Client: The site I'm looking at includes an arginine at the very end of the target chain. What does an antibody need to bind around it? The target is the pilus retraction motor protein PilT, from Pseudomonadota, possibly just one domain.

Target sequence: MRILLDSHLLVWISEESPRLPKIVERLLEDGEHRFFFSAASLWELAIKSALGKSDYHVDVMQLYSELLDNEYEELPLSSRHAFALAGLPPIHKDPFDRMLIAQSISEGMLLLTSDETIARYNGTIKLAR

Starting Fv, heavy and light chains: VH: QVQLLESGAVLARPGTSVKISCKASGFTLTEFAIHWVKQRPGQGLEWIGGNYFISGTVMYDPKFQGRVTITADTSTSTVFMELSSLRSEDTAVYYCARDDLNGLAYWGQGTLVTVSS VL: DIQMTQSPSSLSASVGDRVTITCKASQDILLFLSWYQQKPEKAPKSLIYYADDLWDGVPSRFSGSGSGTDYTLTISSLQPEDFATYYCLQNLTDPLTFGGGTKVEIK

Computed backbone of the complex, before any changes:
């Protein structure tokens, strides 16, 4: 299974946070799945780190290196992903979340998210909590 | 105080159509997916389809494709399921259920549809 | 489509017995499995989600386990109100698919 992780889950995995949902911990222990991170998530974290938000005390280059070292795969942004954005209802406004939704649909990946609003979007986006 | 209230039992003839309602209260209908589930007498549960309001998508099991239509009226917080070209095997209880993302947490009381010649 | 094979289809048990019900998925469902209890002429009631998490108000004698394709519902000490039909549901992908059900009858 190809699984795209949202930005919060990536940070919580890197921090070994107690906020990481039990279902994600159980899925990570299973070596049969391929876990992906989006370049859009790294972009989001870089912007929020530069703005000094306390929720994002993240060294993005270190996170990137750690994700690759632990066999997570990068999903780059493409024009096909940008085109898929045009088909999304304008209900959810966060551009990074919208890109993750568009990428998951375009690539046929399961999107795991900690955000209930994103998970209600369709049946291929699943809440992890 | 979440409730799903379905319309009353229906007796129908083969070849006709039936439209069942599911009125939501205690929550905002458009924030959740609403699914429809069929259960024939003495049989198990069978998913028919679901309305994903956030994305505006309606999904159907291929077995029902072309005969079932799921719609909604958000001004009355009501979801509808219409089943056409009725057959004897469509005699069943039809449930609506709210998808709470981790399962079908809240269920309507069920609507019995009886198809008889 | 993901097929759910539930077993046994029925069983007889006495109050106080330990009851085990299994569901096997045709492919990995990533812990997106829920369990439901249904009494005659009633709507199903949610018991368990994410394979092993209990819904609020569900007695602790109910437990879930499993991963991948193989999942189990256990009732540690059967009570009179537990005689019902039980269903698993995979909710990883549409179409959502239920197991065939397990009727738990009084011996």
């Amino acid at each position: 299974m190809r699984i795209l992780l949202d930005s919060h889950l990536l940070v919580w995995i890197s921090e070994e946070s107690p906020r990481l949902p039990k279902i994600v911990e159980r899925l990570l222990e299973d070596g049969e799945h391929r876990f992906f991170f989006s370049a859009a998530s790294l972009w989001e974290l870089a912007i929020k780190s530069a703005l000094g938000k306390s929720d994002y005390h993240v060294d993005v280059m270190q996170l990137y290196s750690e994700l690759l070292d632990n066999e997570y795969e990068e999903l780059p942004l493409s024009s096909r992903h940008a085109f898929a954005l045009a088909g999304l209802p304008p209900i959810h406004k966060d551009p990074f979340d919208r890109m993750l939704i568009a990428q998951s649909i375009s690539e046929g990946m399961l999107l795991l998210t900690s955000d209930e609003t994103i998970a209600r979007y369709n049946g291929t986006i699943k809440l992890a909590r | 105080q979440v409730q799903l209230l379905e319309s009353g039992a229906v007796l129908a003839r083969p070849g006709t159509s039936v439209k069942i309602s599911c009125k939501a209260s205690g929550f905002t209908l458009t924030e959740f997916a609403i699914h429809w589930v069929k259960q024939r007498p003495g049989q198990g549960l069978e998913w028919i389809g679901g309305n994903y309001f956030i994305s505006g998508t309606v999904m159907y099991d291929p077995k029902f494709q072309g005969r079932v239509t799921i719609t909604a009226d958000t001004s009355t917080s009501t979801v509808f399921m219409e089943l056409s070209s009725l057959r004897s095997e469509d005699t069943a209880v039809y449930y609506c259920a709210r998808d709470d993302l981790n399962g079908l947490a809240y269920w309507g009381q069920g609507t019995l549809v009886t198809v008889s010649s | 489509d993901i097929q759910m094979t539930q077993s046994p289809s029925s069983l007889s048990a006495s109050v106080g017995d330990r009851v085990t019900i299994t569901c096997k998925a045709s492919q990995d469902i990533l812990l997106f499995l829920s369990w439901y209890q249904q009494k005659p002429e009633k709507a199903p009631k949610s018991l368990i989600y994410y394979a092993d998490d209990l819904w609020d108000g569900v007695p602790s004698r109910f437990s879930g386990s499993g991963s991948g394709t193989d999942y189990t519902l256990t009732i540690s000490s059967l009570q009179p109100e537990d005689f019902a039909t039980y269903y698993c549901l995979q909710n990883l992908t549409d179409p959502l698919t239920f197991g065939g059900g397990t009727k738990v009858e009084i011996k």

Consultant: That is target R129, numbering sequentially along each chain. It lies in a loop, on a surface that also includes strand residues and a helix carrying I23, R26 and L27. Every structure and binding effect here comes from computation, not experiment. Each step is compared with the parent sequence, the best design up to that point.

Client: How would you describe the impact of heavy L to G at position 101, together with light L to V at position 30?

Consultant: Positive, most likely, so both carry forward. In CDR-H3, heavy L101 rests against target E116, A119, R120 and L127, while glycine only grazes K126 and L127. Neighbouring heavy D100 gains a backbone hydrogen bond to target R120, perhaps because the loop has more freedom. In CDR-L1, valine keeps leucine's contacts with target M1, L27 and H33. Light D28 and L92 lose hydrogen bonds, and neither change can be credited alone.

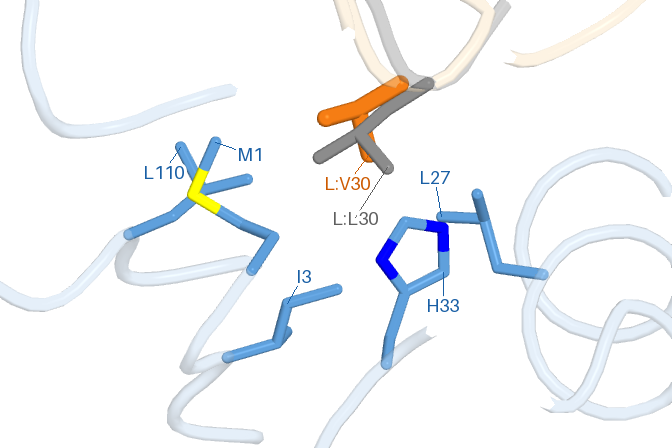
Light L to V at position 30 near target M1, L27 and H33, with the old side chain gray, the new one orange and target residues blue. Dashes in these pictures mark polar contacts in a single prediction; the discussion ignores those that don't recur across predictions.

Client: True or false: heavy F to A at position 32, heavy Y to L at position 52 and light Y to W at position 50 would cost binding.

Consultant: True, a large loss is predicted. Heavy A32 hardly reaches target R120, where phenylalanine sat snugly, and heavy L52 keeps target N122 but gives up Y121. In CDR-L2, light W50 makes broader contact but loses tyrosine's hydrogen bond to the target L127 backbone. Light F32 also leaves target I23, so crowding may contribute.

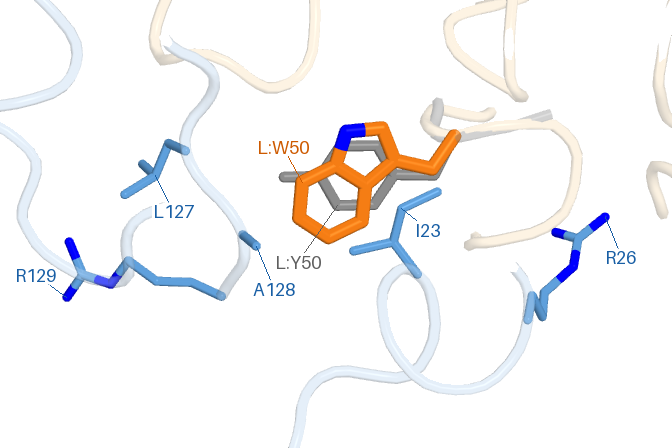
Light Y to W at position 50, with target I23, R26 and L127.

Client: Say whether light F to M at position 32 plus light Y to W at position 50 hurts or helps.

Consultant: It hurts badly, by prediction. Light F32 lies against target I23, L112 and K126, whereas methionine meets L110 and K126. Light W50 keeps the bond to the target L127 backbone this time and spreads onto L112 and K126. It seems a poor substitute for the phenylalanine ring there, though the changes aren't separated.

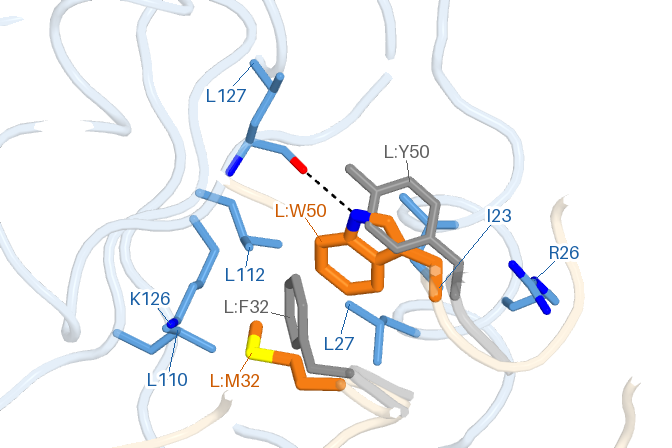
Light Y to W at position 50 and F to M at position 32, with target I23, L112, K126 and L127.

Client: Explain briefly how heavy Y to R at position 52, heavy N to E at position 102 and light D to W at position 52 affect binding.

Consultant: They boost predicted binding and join the parent sequence. Heavy E102 turns a hydrogen bond with target R129 into a salt bridge, a natural pairing of opposite charges. Light W52 trades salt bridges with target K22 and R26 for packing against R26. In CDR-H2, heavy R52 gives up tyrosine's contacts with target Y121 and N122 and only brushes R120. The new salt bridge may help, but the credit belongs to the set.

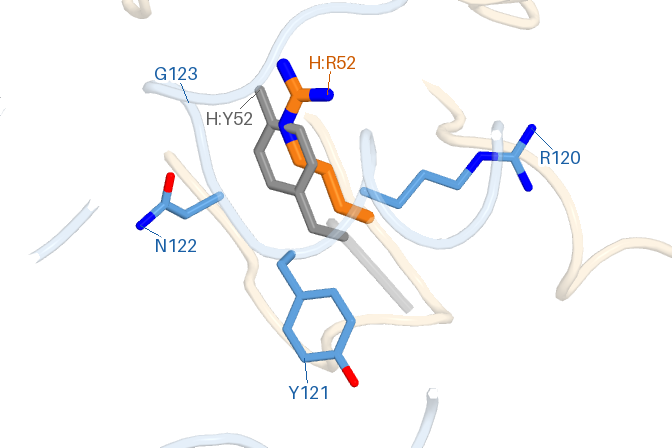
Heavy Y to R at position 52, beside target R120, Y121 and N122.

Client: What impact would light P to L at position 95 have?

Consultant: Most likely positive, and it is kept. Neither residue at this CDR-L3 position makes lasting contact with the target. Yet heavy R52 now lies against target R120 and hydrogen-bonds to the backbone of A119 and Y121, while heavy E31 and I54 lose contacts. Removing proline's constraint may let the loops settle differently.

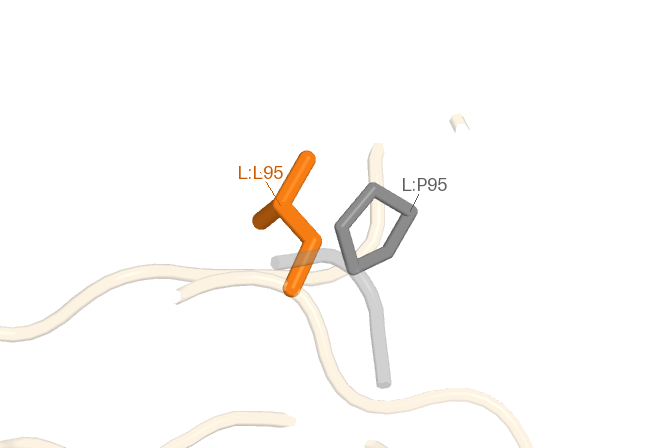
Light P to L at position 95, with no target residue close enough to draw.

Client: True or false: light F to W at position 32 would cost binding.

Consultant: True, and the predicted cost is large. Both rings touch target I23, L112 and K126, so the contacts don't explain it. The bigger ring may simply fit less well.

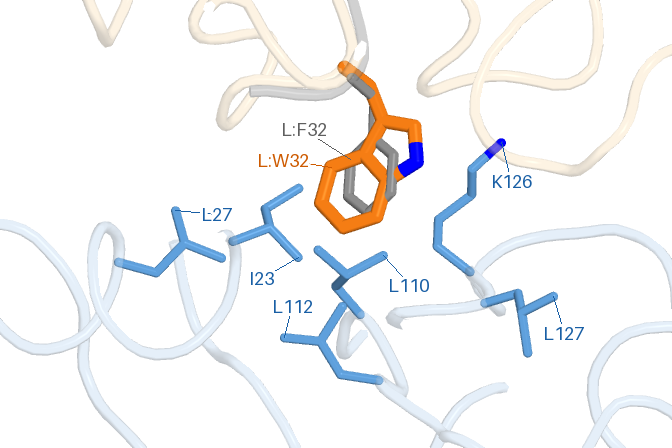
Light F to W at position 32, among target I23, L112 and K126.

Client: Does heavy E to G at position 31 hurt or help?

Consultant: Neither, as modelled, so the parent sequence stays. The CDR-H1 glutamate only skims target R120, and glycine makes a backbone hydrogen bond to it. The acidic side chain appears to add little.

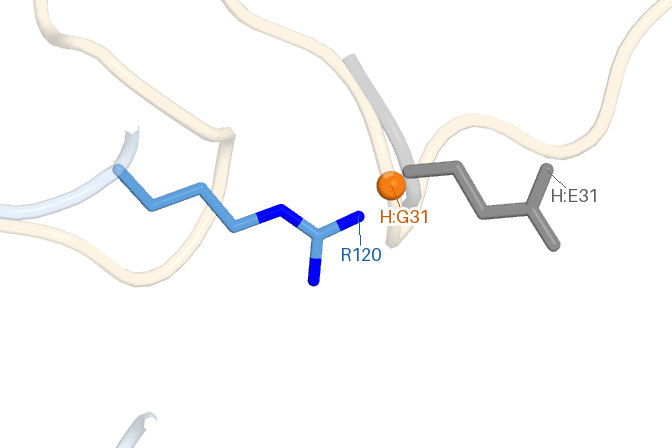
Heavy E to G at position 31, next to target R120.

Client: How do heavy R to Y at position 52, light L to I at position 92 and light D to G at position 94 affect binding?

Consultant: They erode predicted binding severely. In the parent sequence, heavy R52 hydrogen-bonds to the backbone of target A119, Y121, G123 and I125, as suits a side chain rich in donors. Tyrosine merely leans on N122 and G123. Light G94 loses aspartate's bonds to target N122 and G123, and light I92 loses leucine's contact with target L110. Any of these could matter.

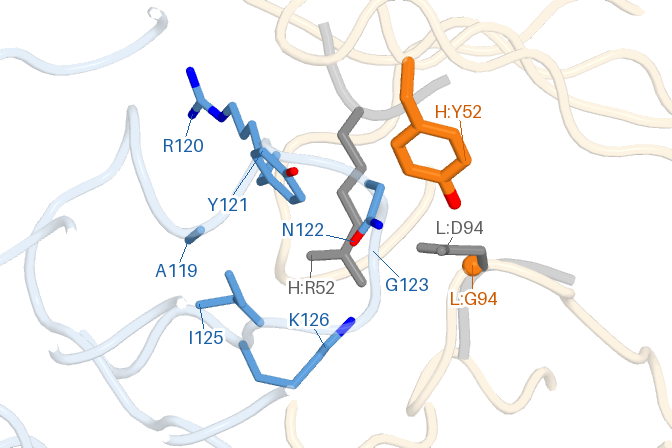
Heavy R to Y at position 52 and light D to G at position 94, along target A119 to G123.

Client: How would you describe the impact of heavy D to F at position 100, heavy E to D at position 102 and light Y to Q at position 50?

Consultant: Strongly negative, most likely, although the local contacts survive. Heavy F100 keeps the backbone bond to target R129 and adds packing on E116 and L127. Heavy D102 retains the salt bridge, and light Q50 still meets target I23 and L127. However, heavy R52 loses its bonds to target A119 and Y121, which may account for part of the drop.

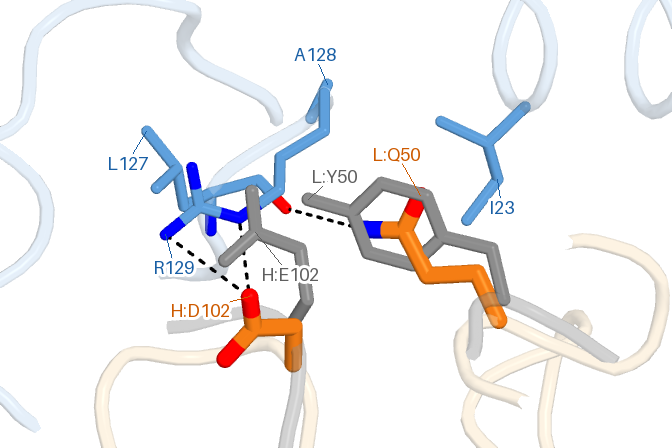
Light Y to Q at position 50 and heavy E to D at position 102, with target I23, L127 and R129.

Client: True or false: light V to H at position 30 would cost binding.

Consultant: True, with a steep predicted loss. Valine nestles against target M1, L27 and L110, while histidine meets M1 and H33. The binder shifts, and heavy R52 loses its bonds to target A119, Y121 and G123. A polar ring probably suits this greasy patch poorly.

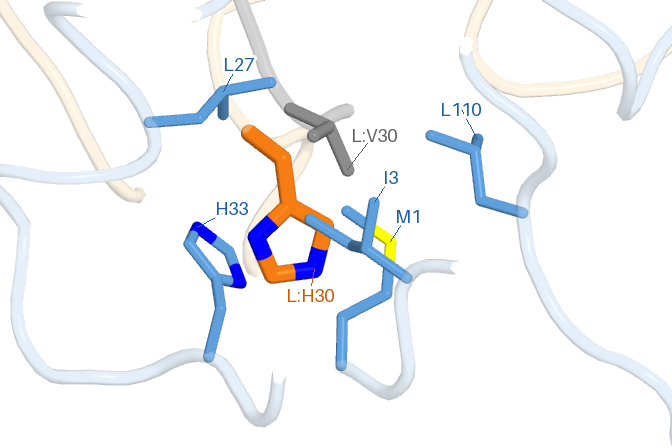
Light V to H at position 30, near target M1, L27, H33 and L110.

Client: Say whether heavy E to N at position 102 with light V to L at position 30 hurts or helps.

Consultant: It is expected to hurt. Both restore starting residues. Asparagine cannot make the salt bridge and scarcely reaches target R129. Leucine adds target I3 and H33 but leaves L110, and heavy R52 again loses bonds to the target backbone.

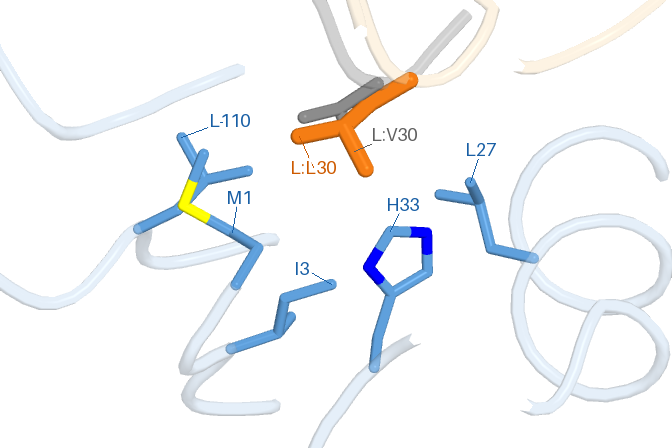
Light V to L at position 30, with target M1, I3, L27, H33 and L110.

Client: Explain how light D to Y at position 28 affects binding.

Consultant: It sharply erodes computed binding. The CDR-L1 aspartate is only just within reach of target M1 and H33, as tyrosine is of M1 and E32, so local contacts offer little explanation. Heavy R52 loses its bonds to target Y121 and G123, suggesting an indirect effect.

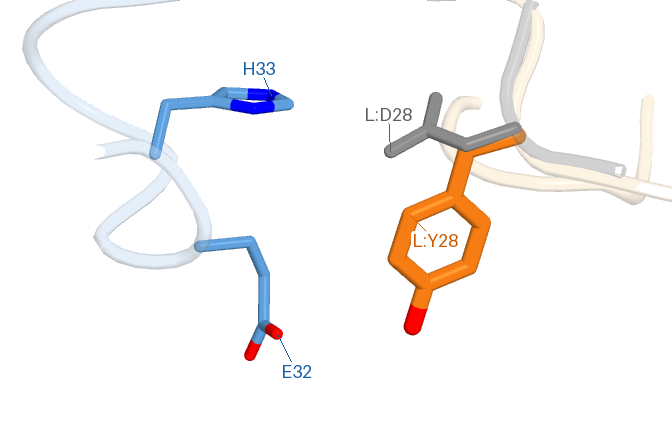
Light D to Y at position 28, near target E32 and H33.

Client: What is the impact of heavy E to Y at position 31, heavy D to L at position 100 and heavy E to N at position 102?

Consultant: Very negative, most likely. Heavy Y31 gains packing on target R120, and heavy L100 on E116 and L127. But the backbone bond and salt bridge to target R129 both vanish, and heavy R52 loses bonds too. Extra nonpolar contact apparently doesn't compensate.

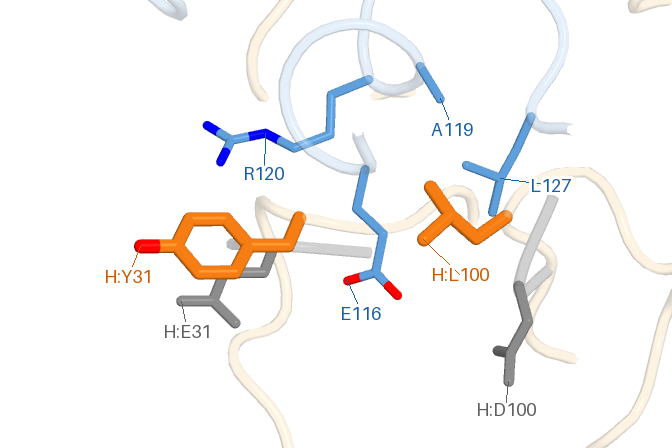
Heavy D to L at position 100 and E to Y at position 31, with target E116, R120 and L127 and the old binder overlaid on the new pose.

Client: True or false: light D to S at position 94 would cost binding.

Consultant: True, some predicted binding is lost. Aspartate hydrogen-bonds to target N122 and the G123 backbone, while the shorter serine only grazes G123. Heavy R52 also loses its bonds to target G123 and I125, so the two binder residues may support each other.

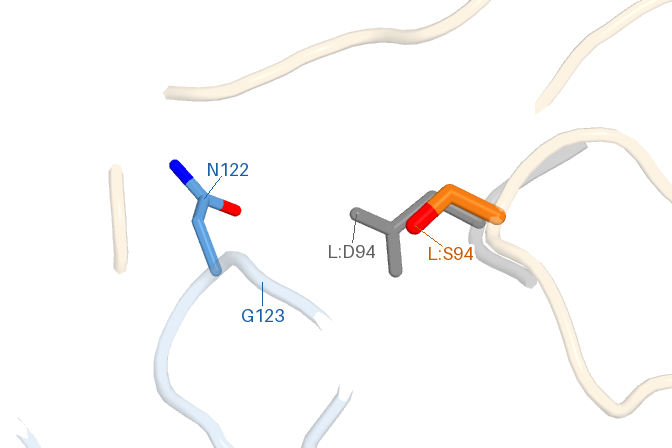
Light D to S at position 94, beside target N122 and G123.

Client: Which design comes out best overall?

Consultant: The one carrying heavy R52, G101 and E102 with light V30, W52 and L95. Its predicted binding is far better than the start's, and its interface is modelled with confidence.

Final sequence: VH: QVQLLESGAVLARPGTSVKISCKASGFTLTEFAIHWVKQRPGQGLEWIGGNRFISGTVMYDPKFQGRVTITADTSTSTVFMELSSLRSEDTAVYYCARDDGEGLAYWGQGTLVTVSS VL: DIQMTQSPSSLSASVGDRVTITCKASQDIVLFLSWYQQKPEKAPKSLIYYAWDLWDGVPSRFSGSGSGTDYTLTISSLQPEDFATYYCLQNLTDLLTFGGGTKVEIK

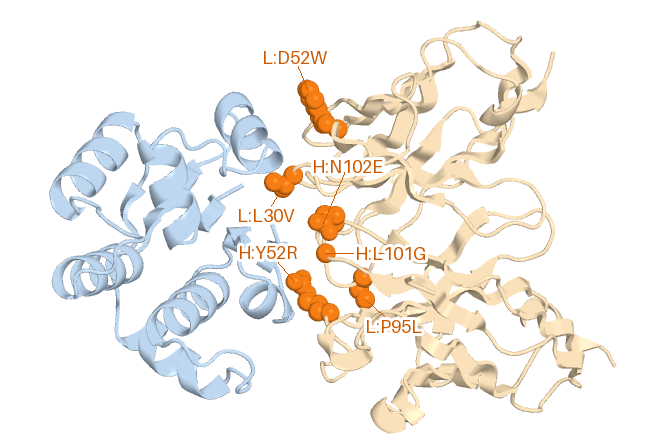
The final complex, with the target pale blue, the binder pale orange and side chains that differ from the start as orange spheres.

Client: So what does this target want?

Consultant: The predictions favor polar partners for its loops: arginine at heavy 52 for the backbone between A119 and I125, aspartate at light 94 for N122 and G123, and an acid at heavy 102 for R129. The heavy-chain preferences are less certain, since they come from combined changes.

On the nonpolar face, they favor compact valine at light 30 against target M1, L27 and L110, and phenylalanine at light 32 against I23, L112 and K126. Light L31, Y50, W52 and L92 complete that packing, and light D53 pairs with target R26. Leucine is preferred to proline at light 95, while heavy 31 tolerates glycine.

Avoid tyrosine at light 28, histidine at light 30, tryptophan at light 32 and serine at light 94, each predicted to weaken binding alone. Be wary too of replacing light Y50 or heavy D100, or of any change that pulls heavy R52 off the target backbone.